# Nanobody mutations at a proline-containing site on a DUF2606 protein

A loop proline, with no backbone NH and a nonpolar ring to rest against, marks the site on the target, a DUF2606 domain-containing protein from Laceyella. All structures and binding outcomes here are predictions, with no measurements behind them.

Target sequence: MRILAGILACFILAGCAHEESKQPKLSPVTIRVLDQEGKPVSRIAVGIEAVIPEEERDSVGAIPKAGLTNENGEIKDQLVPGKKYIIQLGSKKKEVVITDKPMIVELTK

Starting nanobody: QVQLQESGGGLVQPGGSLRLSCAASGFTFSDYVMNWVRQAPGEGREWVSSILPDGSIKYYADSVKGRFTIARDNVKNTLYLLMDSLKSDDTAVYYCARRRVPVGGLFDTKLSWGQGTQVTVSS

Computed backbone of the complex, before any changes:
Amino acid sequence: MRILAGILACFILAGCAHEESKQPKLSPVTIRVLDQEGKPVSRIAVGIEAVIPEEERDSVGAIPKAGLTNENGEIKDQLVPGKKYIIQLGSKKKEVVITDKPMIVELTK
Amino acid sequence: QVQLQESGGGLVQPGGSLRLSCAASGFTFSDYVMNWVRQAPGEGREWVSSILPDGSIKYYADSVKGRFTIARDNVKNTLYLLMDSLKSDDTAVYYCARRRVPVGGLFDTKLSWGQGTQVTVSS
């Protein structure tokens, strides 16, 4: 379904019951984790947190995601274009604004 | 079967403290992000806190930051919420929750929930 401009902001709490999904447009994002020698790091946890406007910080839509990298050192997700996310590995943080084109976000262990 | 069992709730005065526990079984606890979510009477569920599988990163809602501490024990498969400086607004049923997190992807947004434990903050 192409852009439906009339329905915004489905900050997902948990699966909606009714069909006719009212979801925002999503863009593919690959998070890649490499070690200092450039080799992929598998099964390492990465946190993904949307940056929430101050007035919405306690909403359930702010629940952080997290994933484990696969055998290629990657997590594949679909995120909302135009939104800022904090992607974090241990103490390392990277802020990124998701574009409407596929992105790769690279982190070094 | 995923099983999550919360405990440690109770009645407490404002300014008091409580420690909630969640015993987990039926899955590899150390592979999952664990979450606390609460629901006050007549309201929707509100996210409280999350902790990464290895405990390396902890997240808190603004309403609880500085007062609550999330922790996990991956040997005992137990999640904790240490609540200090409790206020009447913290009165709710508190749920332990797990998101399904596929290796290499984050498309599944469904959560598994425990039965909850009641926290009541009242003078």

Numbering is sequential along each chain, and residues are the binder's unless marked as the target's. Initially, W47, S50 and Y59 surround that proline, target P64. V33 and L52 meet target A66, while D31 and D62 form salt bridges with target R43 and R57, respectively.

## Round 1: L to F at position 52, G to T at position 104

Against the target, this variant is predicted to perform worse than the running best, the starting design. L52 in CDR2 lies against target V46, G47 and A66, and G104 in CDR3 grazes target K76. Either larger side chain could crowd the interface, but no reliable pose confirms this.

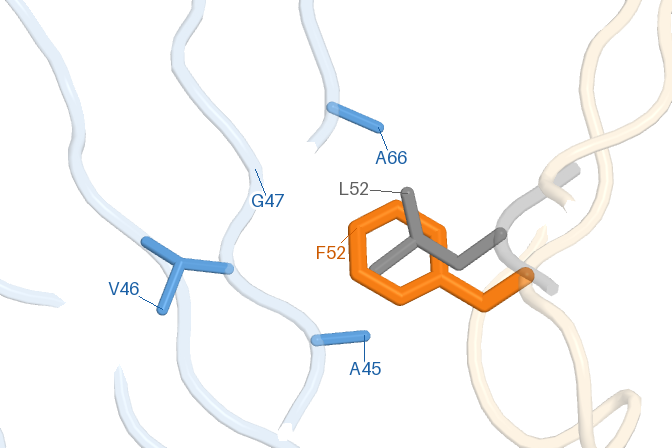
L to F at position 52, with the old side chain gray, the new one orange, and target A45, V46, G47 and A66 blue. Dashes in these pictures mark polar contacts in a single prediction; some don't hold up in repeat predictions, and the text doesn't count them.

## Round 2: D to V at position 31, N to F at position 35

Weaker binding is computed for these CDR1 mutations. Valine cannot keep the salt bridge to target R43, and phenylalanine adds bulk where N35 skims target I63. The variant's placement is uncertain, and either could be responsible.

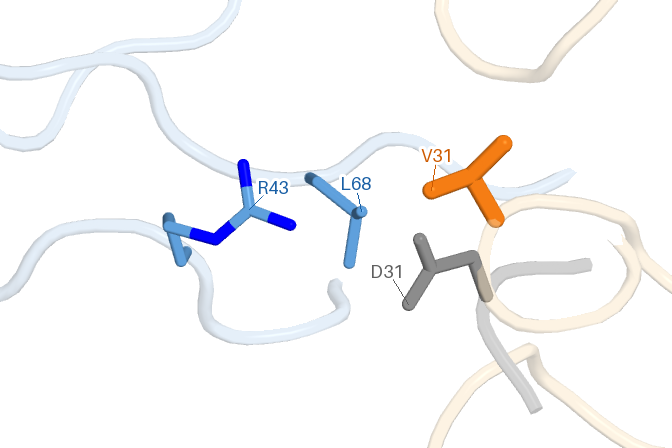
D to V at position 31, with target R43 and L68.

## Round 3: T to A at position 109, L to R at position 111

The mutated binder is expected to hold the target more loosely than the running best does. In CDR3, T109 has no lasting contact and L111 brushes target I63. Arginine may suit that nonpolar neighbor poorly, though no dependable pose emerges.

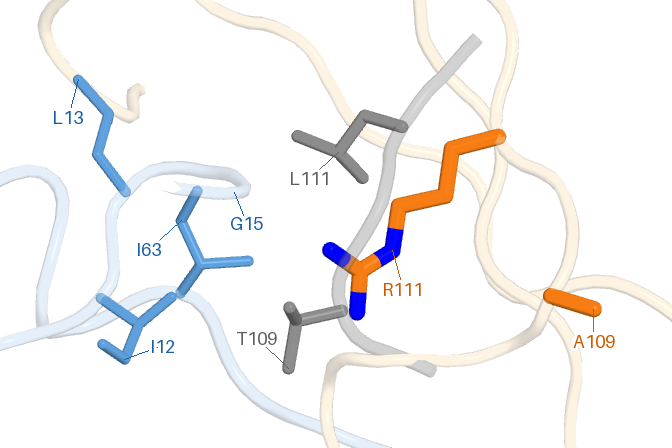
T to A at position 109 and L to R at position 111, overlaid on the earlier pose, with target I12, L13, G15 and I63.

## Round 4: L to K at position 52, R to Y at position 99

These mutations destabilize the modeled complex. Lysine brings charge to the nonpolar contact around target A66, and tyrosine puts a rigid ring where R99 in CDR3 just reaches target I63 and P64. Both are plausible costs, but the geometry is unresolved.

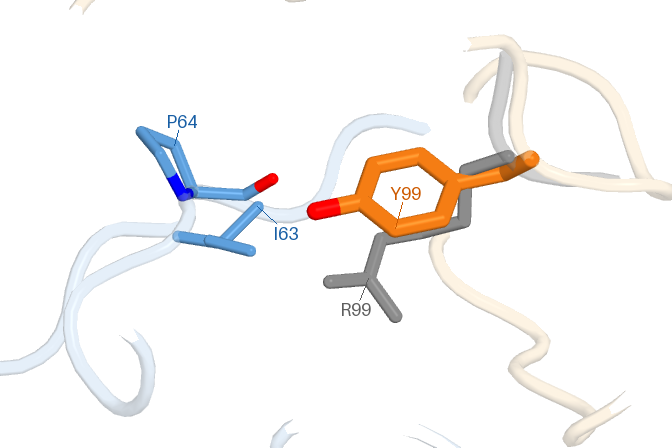
R to Y at position 99, overlaid on the earlier pose, with target I63 and P64.

## Round 5: D to N at position 31, L to P at position 106

Predicted binding stays level, and the starting design is kept. Neutral N31 loses the salt bridge to target R43, while P106, like the leucine, makes only glancing contact. The pose shifts, bringing V103 onto target L68 and F107 onto target K65, which may offset the loss.

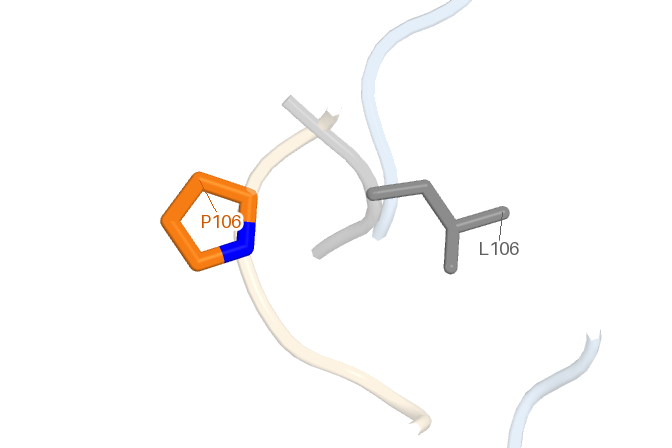
L to P at position 106, with the old binder overlaid on the new pose and no target residue near enough to draw.

## Round 6: Y to N at position 59, V to D at position 103

Modeling suggests that this pair loosens binding. Asparagine removes the ring lying against target E49 and P64, and aspartate places charge near target L68. Without a trustworthy pose, poorer nonpolar packing is only an inference.

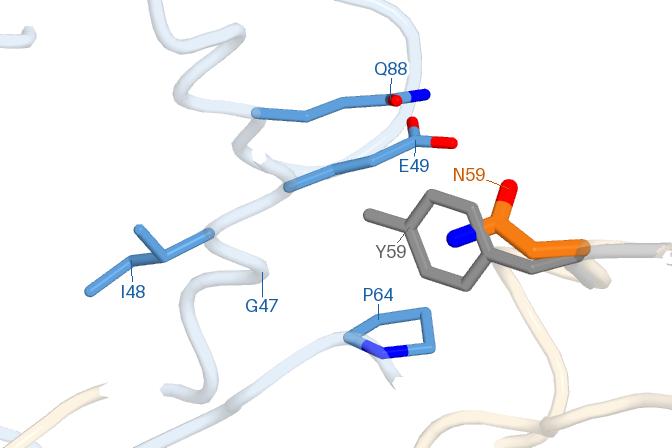
Y to N at position 59, overlaid on the earlier pose, with target E49, P64 and neighbors.

## Round 7: S to Y at position 50, R to Y at position 99

This variant is predicted to perform worse than the running best. Both original residues border target P64, where there may be too little room for added rings. The variant cannot be placed reliably.

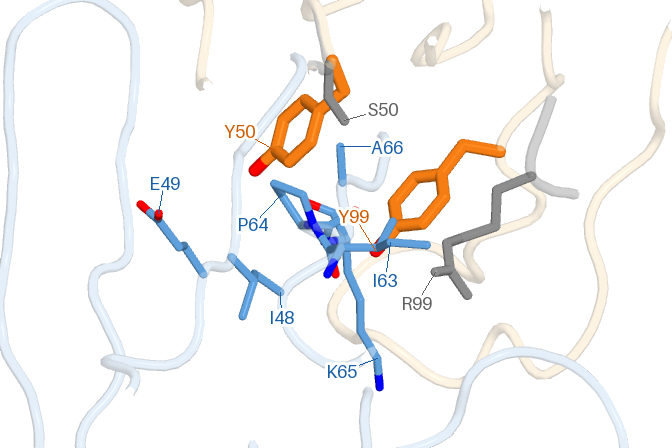
S to Y at position 50 and R to Y at position 99, overlaid on the earlier pose, around target I63 to A66.

## Round 8: S to G at position 50, L to A at position 111

Computed binding is weaker for this pair. Trimming these side chains probably gives up contact with target P64 and I63, although the pose is uncertain. Neither enlarging nor shrinking S50 has helped, each time alongside another mutation.

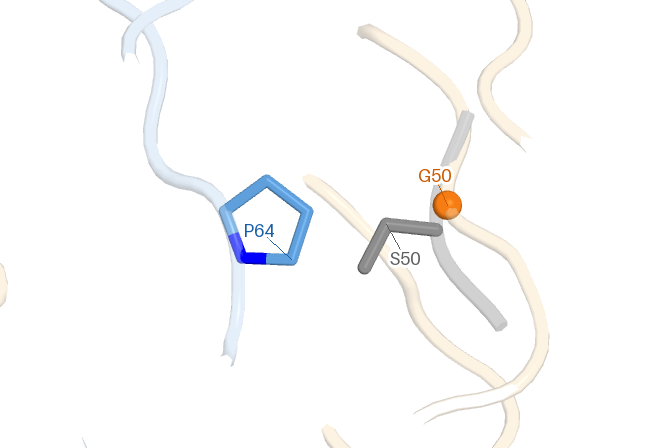
S to G at position 50, with target P64.

## Round 9: R to Q at position 99, F to L at position 107

The binder is now predicted to hold the target far more tightly, and both mutations are carried forward. Q99 hydrogen-bonds to the backbone of target P64, which arginine only grazes. Whereas F107 lacks a steady contact, L107 nestles among target I48, K65, A66, I75 and D77. A branched aliphatic side chain may fit this isoleucine-lined patch better than a flat ring, though neither mutation is tested alone.

The pose also shifts. P102 gains a main-chain hydrogen bond with target L68, V103 rests on that leucine, and T109 meets target K65. Meanwhile, D31 loses its salt bridge, V33 its packing on target A66, and L52 its packing on target G47.

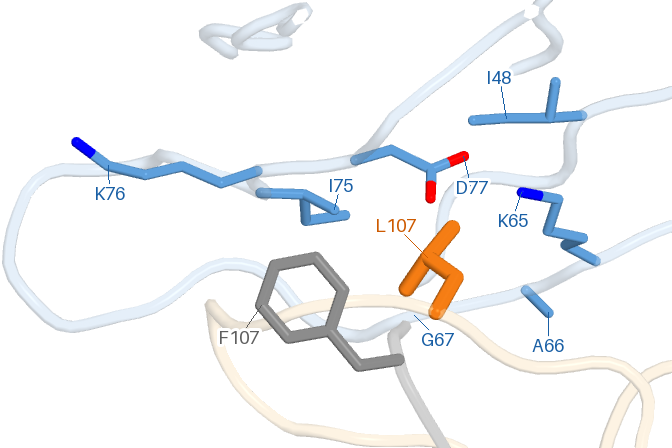
F to L at position 107, with target I48, K65, A66, I75 and D77.

## Round 10: P to I at position 102, G to I at position 104

These mutations greatly destabilize the modeled complex. In the running best, both residues form main-chain hydrogen bonds with target L68, and G104 also with target K76. Proline's rigidity and glycine's freedom may shape the loop for this pairing; the variant has no credible pose.

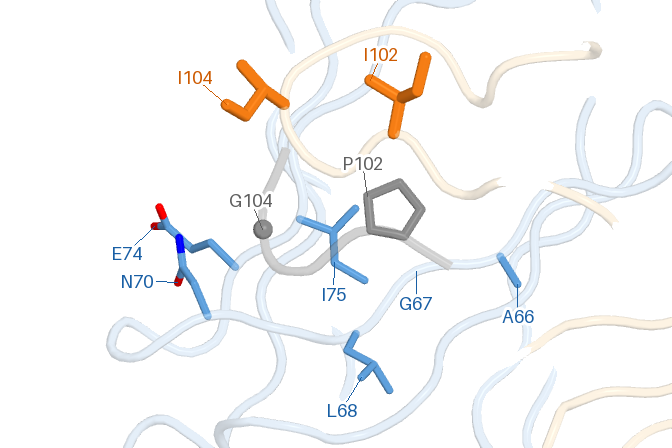
P to I at position 102 and G to I at position 104, overlaid on the earlier pose, with target L68, N70 and neighbors.

## Round 11: G to K at position 105, L to V at position 111

Predicted binding drops sharply. G105 sits beside target K76, which could repel a lysine, and shorter valine may miss target I63, against which L111 now rests. The pose is too uncertain to distinguish these explanations.

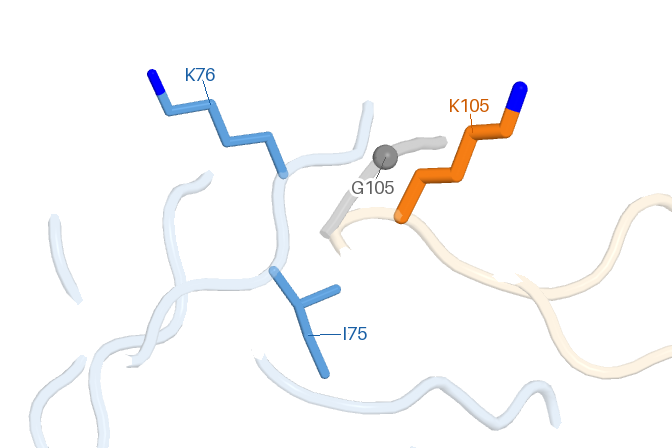
G to K at position 105, with target I75 and K76.

## Round 12: L to Q at position 106, L to H at position 107

The modeled complex suggests that this pair loosens binding. Q106 keeps leucine's contacts with target D77 and Q78 and adds a main-chain hydrogen bond to target K76. H107 bonds to the backbone of target A66 but leaves target I48, I75 and D77, and Q99 loses its hydrogen bond. The new polar contacts apparently fail to repay the lost hydrophobic packing.

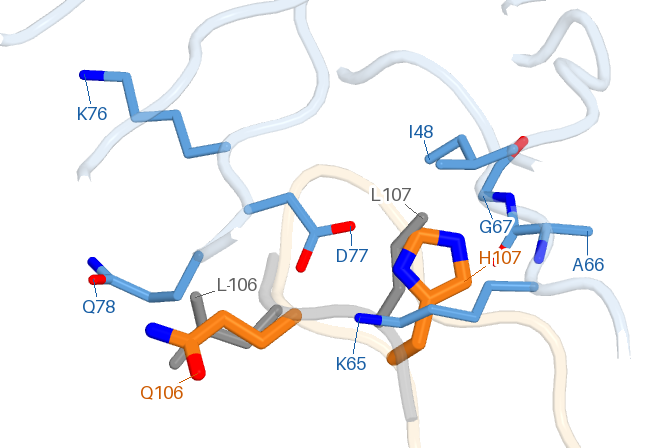
L to Q at position 106 and L to H at position 107, with target I48, A66, K76 and neighbors.

## Round 13: N to V at position 35, L to N at position 107

This variant is predicted to perform better than the running best and replaces it. V35 gives up a faint contact with target I63. N107 trades leucine's broad packing for a hold on target A66, hydrogen-bonding to its backbone through both main chain and side chain. L106 leaves target Q78 and takes over the patch around target I48 and I75, while Q99 loses its hydrogen bond.

Comparison with round 12 suggests that a polar residue works at 107 when a neighboring leucine can cover the patch, although the contribution of V35 is not separated.

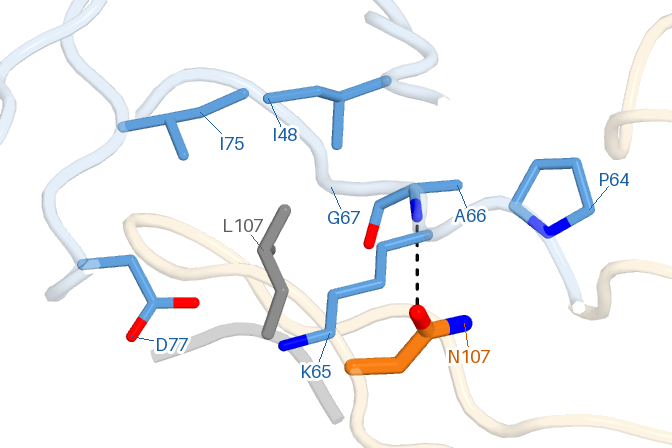
L to N at position 107, with target I48, A66, I75 and neighbors.

## Round 14: I to H at position 57, G to Y at position 104

Far weaker binding is computed for this pair. Histidine is more polar than I57, which lies against target Q88 and G90, and tyrosine may obstruct the close backbone approach to target L68 and K76. No reliable pose supports either reading.

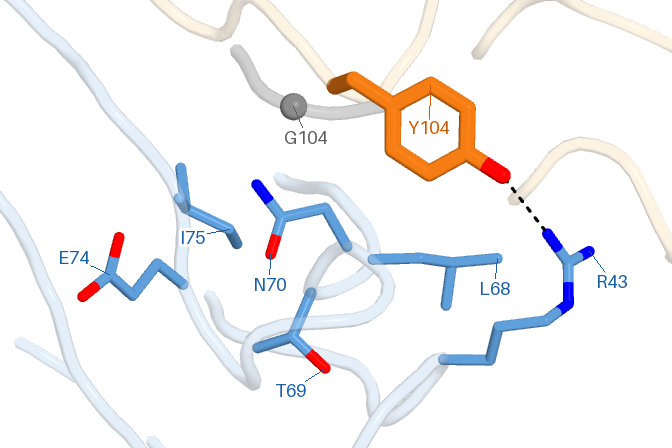
G to Y at position 104, with target L68, N70, E74 and I75.

## Round 15: V to L at position 103, L to G at position 106

The binder is expected to hold on far more loosely after these mutations. Glycine removes the side chain covering target I48 and I75, a likely cost, while leucine enlarges the residue touching target L68 and N70. The resulting arrangement is unresolved.

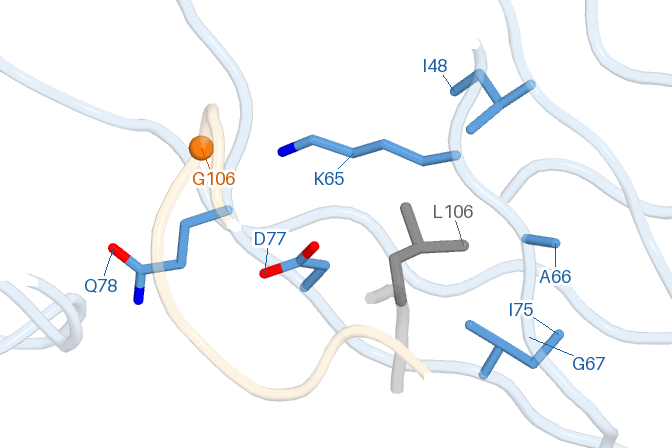
L to G at position 106, overlaid on the earlier pose, with target I48, I75 and neighbors.

## Round 16: L to I at position 52, G to S at position 104

This pair strongly destabilizes the predicted complex and yields no dependable pose. Isoleucine changes the branching against target A66, and even serine may disturb the backbone pairing with target L68 and K76. Every replacement of G104 fares worse, though none is made alone.

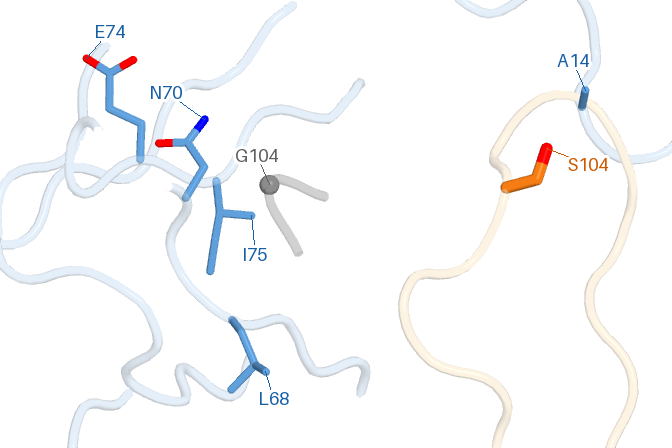
G to S at position 104, overlaid on the earlier pose, with target L68, N70, E74 and I75.

## Round 17: S to W at position 50, L to Y at position 52

Predicted binding drops steeply. S50 skims target I63 and P64, and L52 rests on target A66. Large aromatics may push CDR2 away, consistent with rounds 1 and 7, though the variant's placement is uncertain.

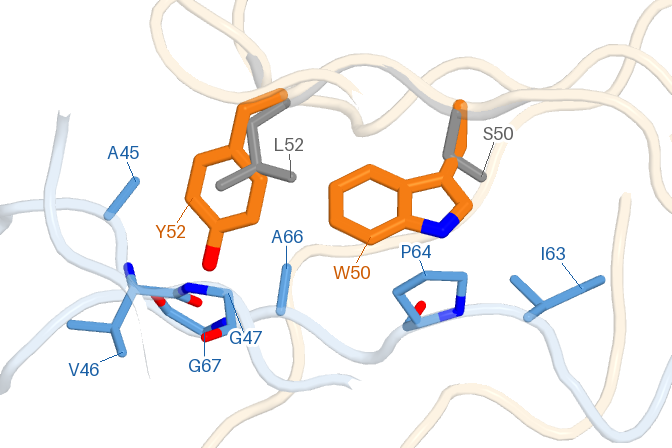
S to W at position 50 and L to Y at position 52, overlaid on the earlier pose, with target P64, A66 and neighbors.

## Round 18: V to A at position 33, Q to D at position 99

The model suggests that these mutations greatly loosen binding. A33, like valine, hardly reaches target A66, and position 99 exchanges light contact with target I63 and P64 for light contact with target P64, K65 and A66. These contacts do not explain so large a loss.

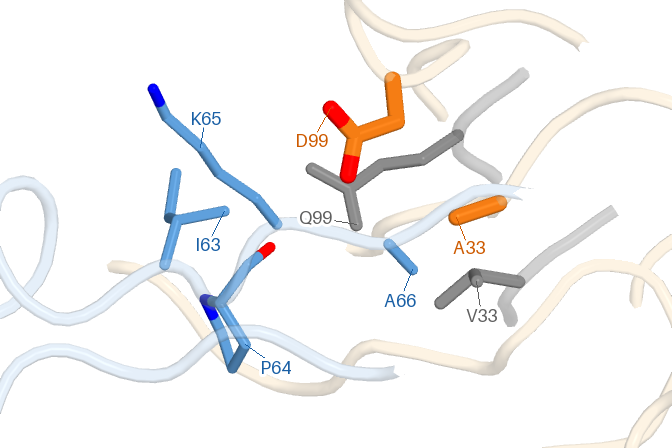
V to A at position 33 and Q to D at position 99, with target I63 to A66.

## The design with V35, Q99 and N107

The best design overall comes from round 13 and is predicted to bind far better than the start, with moderate confidence in its interface. Its net mutations are N to V at position 35, R to Q at position 99 and F to N at position 107.

Final sequence: QVQLQESGGGLVQPGGSLRLSCAASGFTFSDYVMVWVRQAPGEGREWVSSILPDGSIKYYADSVKGRFTIARDNVKNTLYLLMDSLKSDDTAVYYCARQRVPVGGLNDTKLSWGQGTQVTVSS

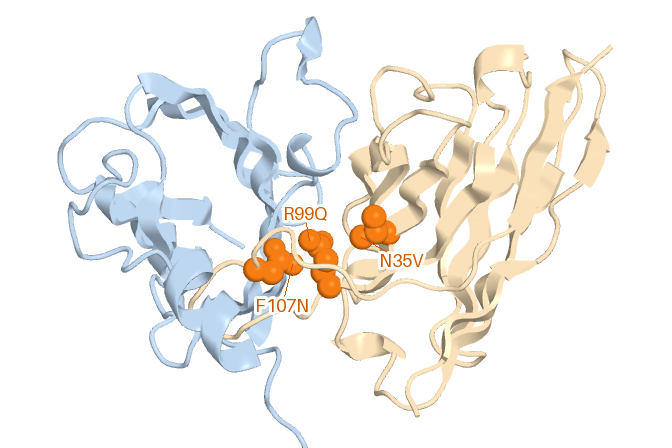
The final complex, with the target pale blue, the binder pale orange and side chains that differ from the start as orange spheres.

The predictions favor a CDR3 that pairs with the target's backbone and covers its hydrophobic side chains. P102 and G104 supply main-chain bonds to target L68, and the small amide of N107 bonds to target A66. Aliphatic residues provide the cover: L106 on target I48 and I75, V101 and V103 on target L68, and L111 on target I63. Elsewhere, aromatic W47 and Y59 flank target P64, aliphatic L52 and I57 meet target A66 and Q88, respectively, and acidic D62 pairs with target R57.

Because all mutations come in pairs, single-position lessons remain inferences. The predictions disfavor any side chain at 104, aromatics at 50 or 52, tyrosine or aspartate at 99, lysine at 105, replacing L111, and leaving target I48 and I75 uncovered.